The target was an ester cyclase from Nocardia, possibly a single domain of the protein: MQQEQNKATFKLLHDVVGTGDTELISKTIHEITQPDAILNVPFPVDHPGAAGLEQIMRAFVTGYPDIKLDVVDMIAEGDKVVGRTVVTGTNDGAFLGRPATGKAVRYNEIFIMRFTDGRIAEVWGVADTLTQLIQLGVVTL

The starting design was an 89-residue minibinder: GEELSPEEARRRARKEYKSEVLEKFEKALDEGDEEEFNRLVDNMNMSERQKKALKVLFKPARKYADDGDDEAAALDKMLIDILISQALI

This is the structural model for those sequences.
């Protein structure tokens, strides 16, 4: 029951970001994320908890207005959910201060979320950022 | 300070280690020390492809700083920090 609810919450976060509806994204993130959640993520955040997670998701929606976060696999164990997500979008907006490139991206990410009382309490996340940067033309190997 | 739970102690240790690593990279980048920057990259537990990506980012990041374009330099530094931070999660 609780593990299935946690998986549903993990998927809900990714689905709601994919709507591009910033008011719905904000409301949902604050409902499903602890205000003091710990964010072990590579991206810059100014706040812990729901506010920090919202900051990250808004940056992605701004940079990729058509973003989709397709959760392709989820495993629950105890109070944690591990999910693999395929990210797609077109860089039609500024992303982390960098001007739009107009280029499309498709890459994987893996996130682990720990839940307390049905809400996100801690996040560990990695994304295939190198593939993203190569697709944007920011890095050439 | 206060005695930490084992879980809190692990979080603090990871945060401190990440800060130490990032500070070394920042120092090398700020000083324009490409040899030290590349040495730090080679010591990271990451793929050769990822190491090459970090190494190719050094010169563009320094060029903006050398030209006095602090905003562009900060953006390139942010990319470097993201790639390094991702390896430390």

The site ran from the target's strands around Ile38 and Trp124, over the loops holding Pro42 and Arg98, to the helix carrying Thr129 and Leu133 and the tail ending at Leu141. The binder laid helix 4 across it, with helix 3 by the tail and helix 1 by the strands. All structures here were modeled, so every effect on binding is a prediction, not a measurement.

The first step was Leu83→Asn/Ser85→Asp in helix 4, where Leu83 lay against the target's Thr129 and Leu133, and Ser85 against its Pro42. Bearing these swaps, the binder was predicted to bind far less strongly. It could not be placed reliably, perhaps because an amide and a carboxylate are costly to bury against largely nonpolar surface.

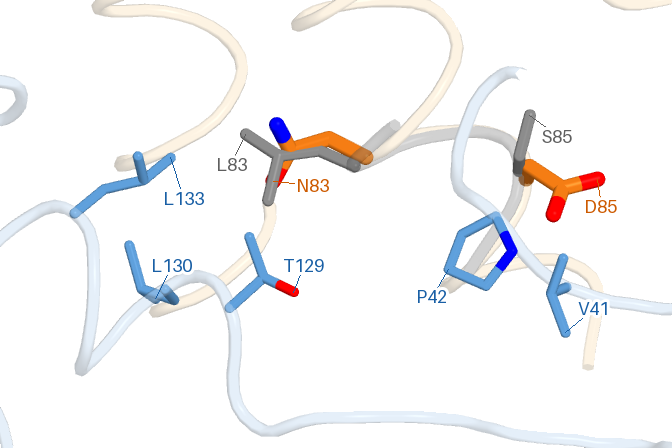
Leu83→Asn/Ser85→Asp overlaid on the earlier pose near target Pro42, Thr129 and Leu133, with old side chains gray, new ones orange and target residues blue. In every panel, a dashed line is a polar contact in that particular model; some don't hold up in repeat predictions, and the text doesn't count them.

Next came Lys52→Ile/Leu75→Tyr. Lys52, in helix 3, touched the target's Leu141, and Leu75, in helix 4, its Gly97 and Arg98. For this pair, computed binding was much lower. Both positions kept their partners and Tyr75 also reached the target's Leu96, so the contacts did not explain the drop.

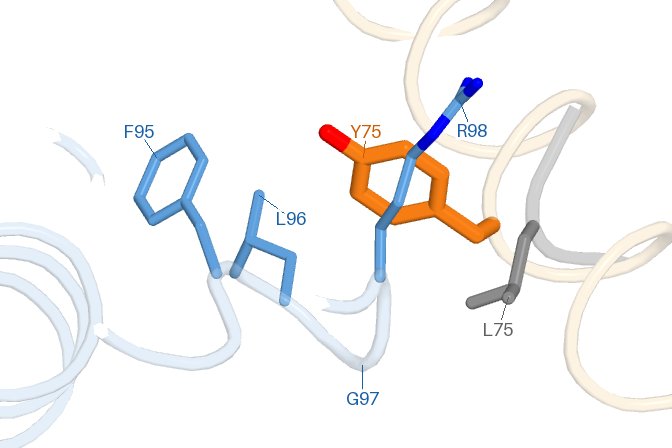
Leu75→Tyr beside target Leu96, Gly97 and Arg98.

In Leu57→Asn/Ile82→Leu, the old Leu57 rested on the target's Val139 and Ile82 on its Phe43 and Pro44. The swaps sharply reduced predicted binding. Asn57 kept its partner and hydrogen-bonded to the target's Thr140 backbone, but Leu82 moved over to the target's Leu96, Thr129 and Leu133, with a backbone hydrogen bond to Thr129. The binder's Met78 and Ser85 lost their contacts, suggesting that helix 4 had slipped away from the Pro42 loop.

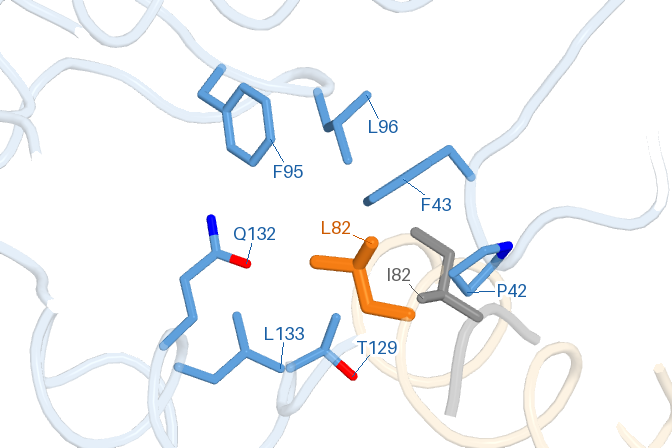
Ile82→Leu among target Phe43, Leu96, Thr129 and Leu133.

Arg11→Lys/Ile89→Leu followed. Arg11, in helix 1, leaned on the target's Ile38 and formed a salt bridge with its Glu122, close to its like-charged Arg114. The terminal Ile89 sat among the target's Asn40, Val41, Pro42, Trp124 and Val126. The model marked this as a likely setback. Leu89 kept the same neighbors, while Lys11 held the salt bridge but lost Ile38, hinting that charge alone could not replace arginine.

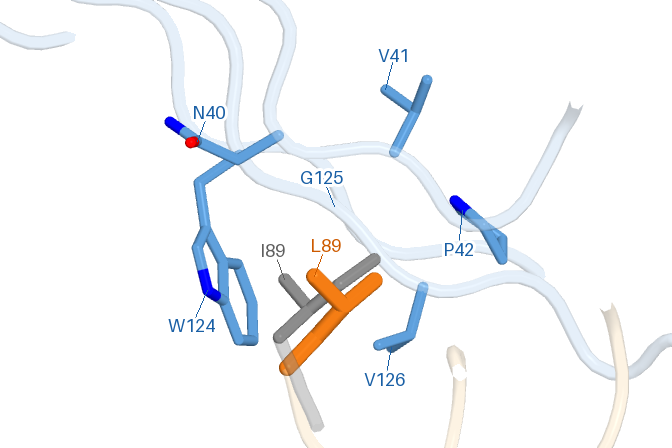
Ile89→Leu among target Asn40, Pro42, Trp124 and Val126.

Arg11→Ile/Leu79→Glu changed the same arginine along with Leu79, which lay against the target's Arg98 and Leu133. The computed verdict was destabilizing for binding. Ile11 kept the target's Ile38 but gave up the bridge to Glu122, while Glu79 made a new bridge to Arg98 and still touched Leu133. That bridge may not have repaid the lost one, or the cost of putting charge beside a leucine.

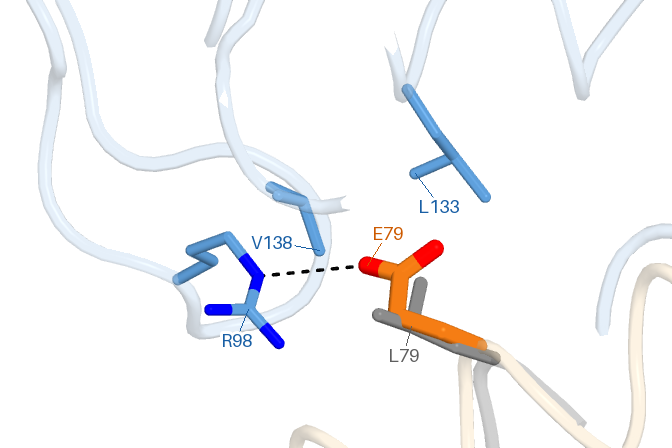
Leu79→Glu beside target Arg98, Leu133 and Val138.

Then came Gln86→Glu/Ile89→Val. Gln86 touched the target's Pro42 and hydrogen-bonded to its Thr129 and Ala127 backbone, while Ile89 lay by its Trp124. This variant was expected to bind more avidly, and it became the best design so far, with both swaps carried forward. Glu86 kept Pro42 and the Thr129 bond, lost the Ala127 bond and gained Val126. Val89 left the target's Asn40 and met Gly125, and the binder's Ile82 and Leu83 picked up target Thr129 and Leu130, respectively. A smaller terminal residue and a good hydrogen-bond acceptor may have seated the helix better, though neither was tested alone.

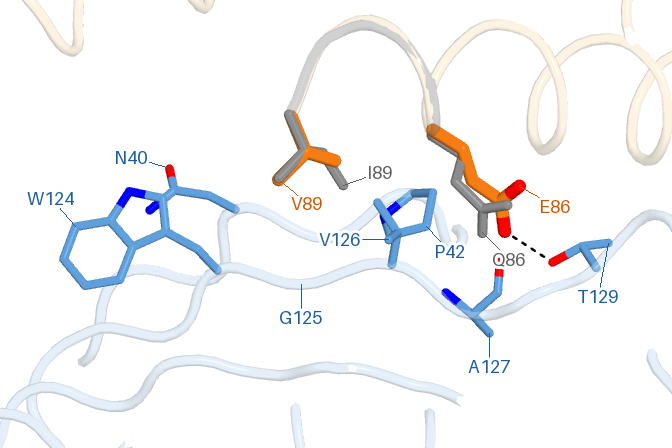
Gln86→Glu/Ile89→Val with target Pro42, Trp124, Val126 and Thr129.

On that background, Ile82→Leu/Ser85→Asp altered the isoleucine now touching the target's Pro44 and Thr129 and the serine on its Pro42. With these swaps the binder was predicted to bind far more weakly, and no dependable complex emerged. Each had already appeared in a large loss, suggesting little tolerance for new shape or charge along this loop.

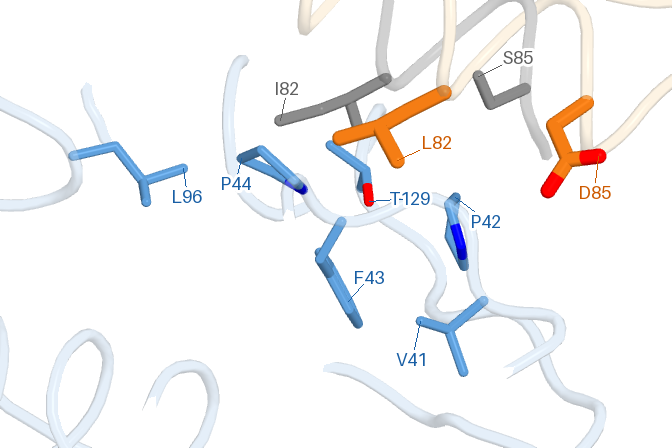
Ile82→Leu/Ser85→Asp overlaid on the earlier pose near target Pro42, Phe43, Pro44 and Thr129.

Arg11→Trp/Arg49→Ile replaced the arginine bridging to the target's Glu122 and a helix 3 arginine resting on its Leu141. Here, modeled binding was much lower. Trp11 kept only the target's Ile38, and Ile49 just grazed its Leu130 and Leu141. The binder's Arg14 found a hydrogen bond to target Asn40, which apparently did not make up for the missing salt bridge and looser packing.

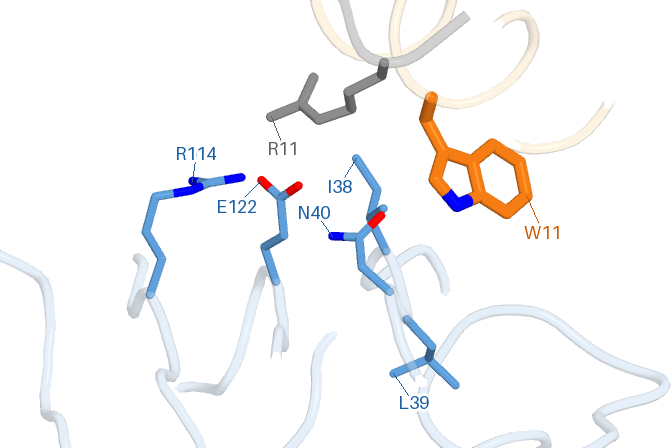
Arg11→Trp beside target Ile38, Arg114 and Glu122.

In Val56→Ala/Leu75→Val, the old Val56 in helix 3 only brushed the target's Val139, Thr140 and Leu141, and Leu75 covered its Gly97 and Arg98. The swaps did essentially nothing to predicted binding and were not kept. Ala56 had no lasting contact, Val75 retained both partners, and the binder's Leu79 lost target Arg98. Probably little had depended on the trimmed atoms.

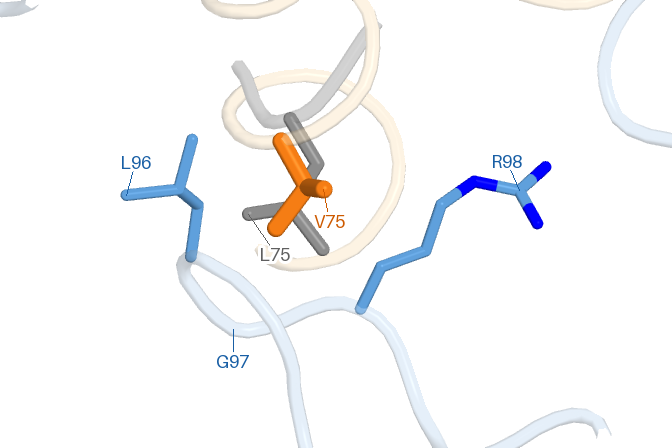
Leu75→Val beside target Leu96, Gly97 and Arg98.

Arg14→Ile/Glu86→Leu paired a helix 1 residue that had no persistent contact with the glutamate bonded to the target's Thr129. By prediction, this was a severe setback. The binder's position became uncertain, plausibly because a leucine side chain cannot make that hydrogen bond, although Ile14 may have contributed.

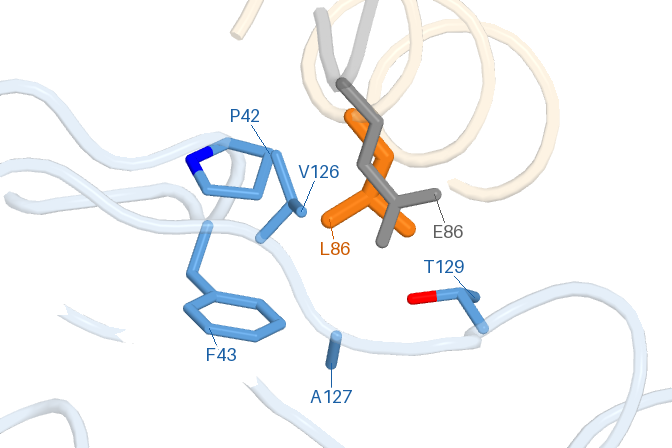
Glu86→Leu overlaid on the earlier pose near target Pro42, Val126 and Thr129.

The next step, Asp76→Leu/Ile82→Val, changed the aspartate salt-bridged to the target's Arg98 and the isoleucine between its Pro44 and Thr129. It was computed to be strongly destabilizing for binding, and gave no trustworthy arrangement. Leucine cannot form the bridge and valine offers less packing surface, so either could have been responsible.

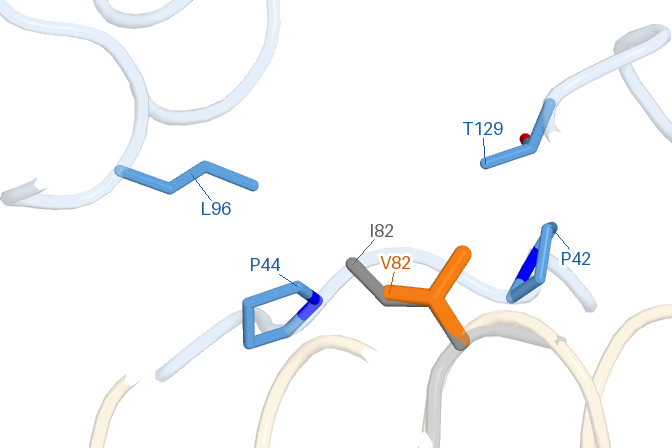
Ile82→Val overlaid on the earlier pose near target Pro44, Leu96 and Thr129.

Arg11→Met/Met78→Leu involved the partner of the target's Glu122 and a helix 4 methionine lying on its Pro44 and Leu96. The variant was expected to bind less avidly than the best design so far. Leu78 kept both neighbors, but Met11 touched only target Ile38, and the binder's Ile82 and Leu83 lost target Thr129 and Leu130. A long, uncharged chain seemed an incomplete substitute for arginine.

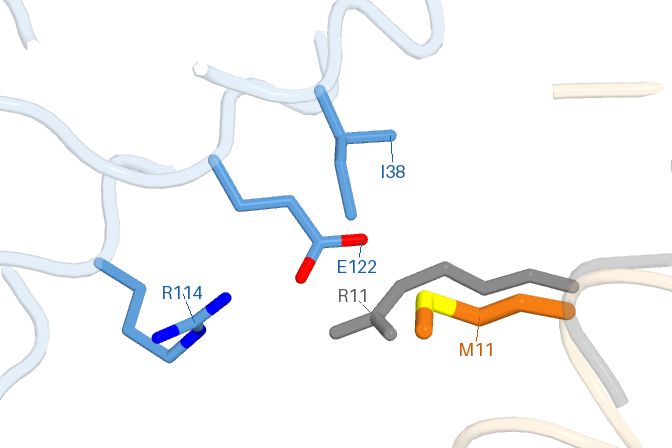
Arg11→Met beside target Ile38, Arg114 and Glu122.

Arg11→Tyr/Leu83→Phe put rings in place of that arginine and of the leucine touching the target's Thr129, Leu130 and Leu133. Carrying them, the binder was predicted to bind less strongly. Tyr11 kept Ile38 without the salt bridge, Phe83 lost Thr129, and the binder's Arg49, Ala53 and Leu57 all lost their contacts. The bulkier residue at 83 may have pushed helix 3 off the target.

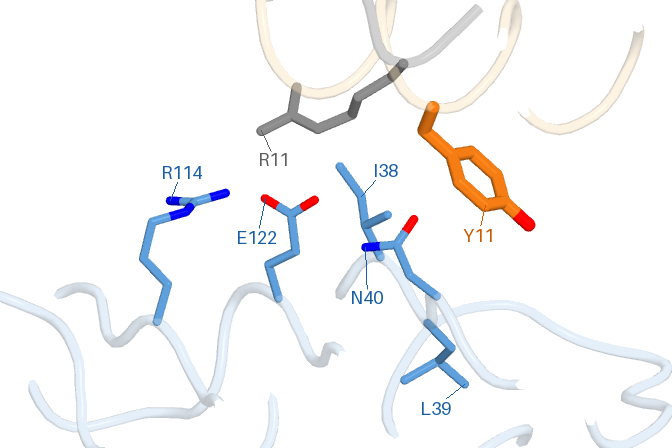
Arg11→Tyr beside target Ile38, Arg114 and Glu122.

Leu83→Tyr/Glu86→Arg then changed two residues that both met the target's Thr129. For this combination, computed binding was far lower, and the model could not settle on a placement. Both newcomers were larger, so crowding was plausible, and arginine also replaced a hydrogen-bond acceptor with a donor.

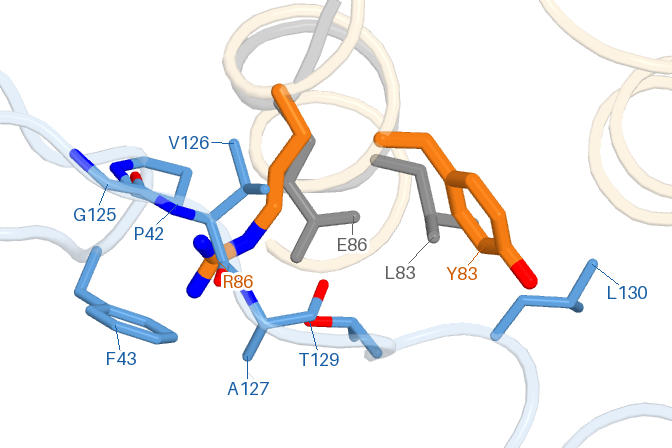
Leu83→Tyr/Glu86→Arg overlaid on the earlier pose near target Pro42, Val126, Thr129 and Leu130.

Leu79→Phe/Glu86→Arg combined the same charge reversal with a swap of the leucine against the target's Arg98 and Leu133. It greatly reduced predicted binding, again leaving no reliable complex. The shared Arg86 was the natural suspect, though Phe79 could not be cleared.

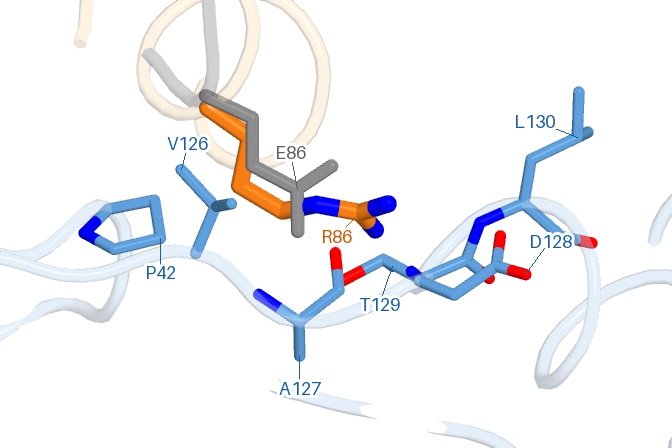
Glu86→Arg overlaid on the earlier pose near target Pro42, Val126, Asp128 and Thr129.

Val56→Ile/Pro60→Gln turned to helix 3, where Val56 skimmed the target's tail and Pro60 made no regular contact. The model rated this a likely improvement, and both swaps entered the best design so far. Ile56 now rested on the target's Leu141 and Gln60 lightly touched its Val138, although the binder's Ile82 lost target Thr129 and its Leu83 lost Leu130 and Leu133. Isoleucine's extra reach may have helped, as may removing a proline from a helix.

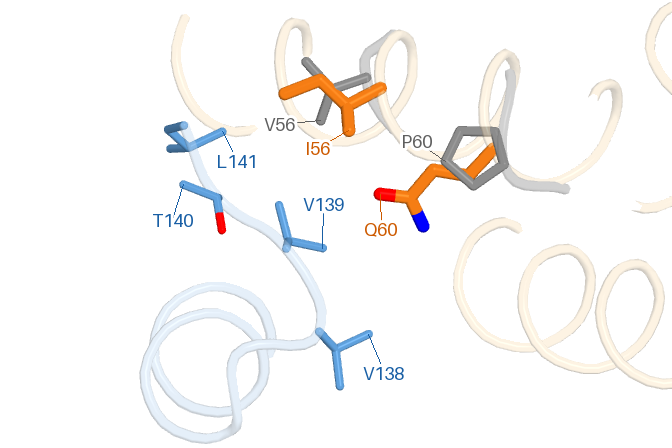
Val56→Ile/Pro60→Gln along target Val138, Val139, Thr140 and Leu141.

In Lys18→Arg/Arg49→Glu, the old Lys18 in helix 1 grazed the target's Val41, and Arg49 lay on its Leu141. The computed verdict was neutral for binding, and neither swap was kept. Arg18 made only glancing contact with Val41 and Pro42. Glu49 still lay on Leu141, suggesting that this contact did not depend on the sign of the charge.

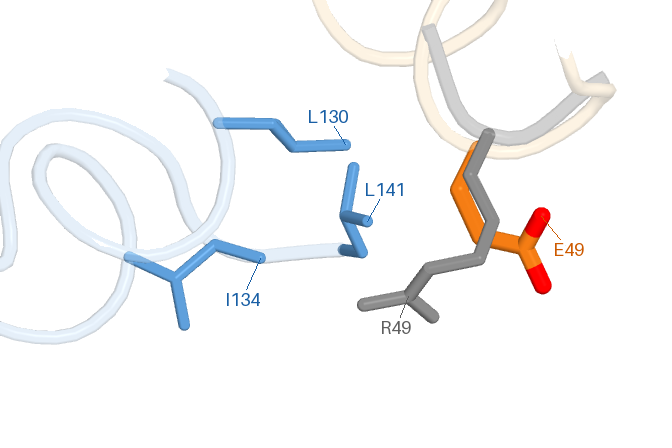
Arg49→Glu beside target Leu130, Ile134 and Leu141.

The best design overall carried Val56→Ile/Pro60→Gln/Gln86→Glu/Ile89→Val. It was predicted to bind far better than the start, with a confidently modeled interface: GEELSPEEARRRARKEYKSEVLEKFEKALDEGDEEEFNRLVDNMNMSERQKKALKILFKQARKYADDGDDEAAALDKMLIDILISEALV

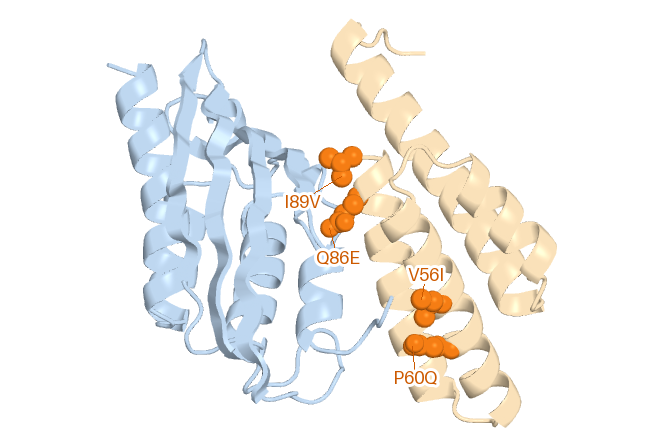
The final complex, with the target pale blue, the binder pale orange and side chains that differ from the start as orange spheres.

Since every swap came paired, the lessons for single positions remain inferences. The predictions favored a closely fitted helix 4, with Met78 on the target's Leu96, Leu79 on Arg98 and Leu133, Ile82 on Phe43 and Pro44, and Leu83 on Thr129. They also favored a small, uncharged Ser85 against the target's Pro42, an acceptor such as Glu86 for Thr129, and a compact Val89 by Trp124 and Val126.

At the flanks, they favored Asp76 opposite the target's Arg98, and Arg11, which could both cover its Ile38 and pair with its Glu122. The target's tail suited aliphatic residues, Ile56 on Leu141 and Leu57 on Val139, with glutamine rather than proline at 60. Glutamate at binder position 49 and valine at 75 appeared tolerable.

The predictions argued against rings at binder positions 75, 79 and 83, asparagine at 83, acids at 79 and 85, leucine or arginine at 86, and any of the replacements tried for Arg11 or Ile82.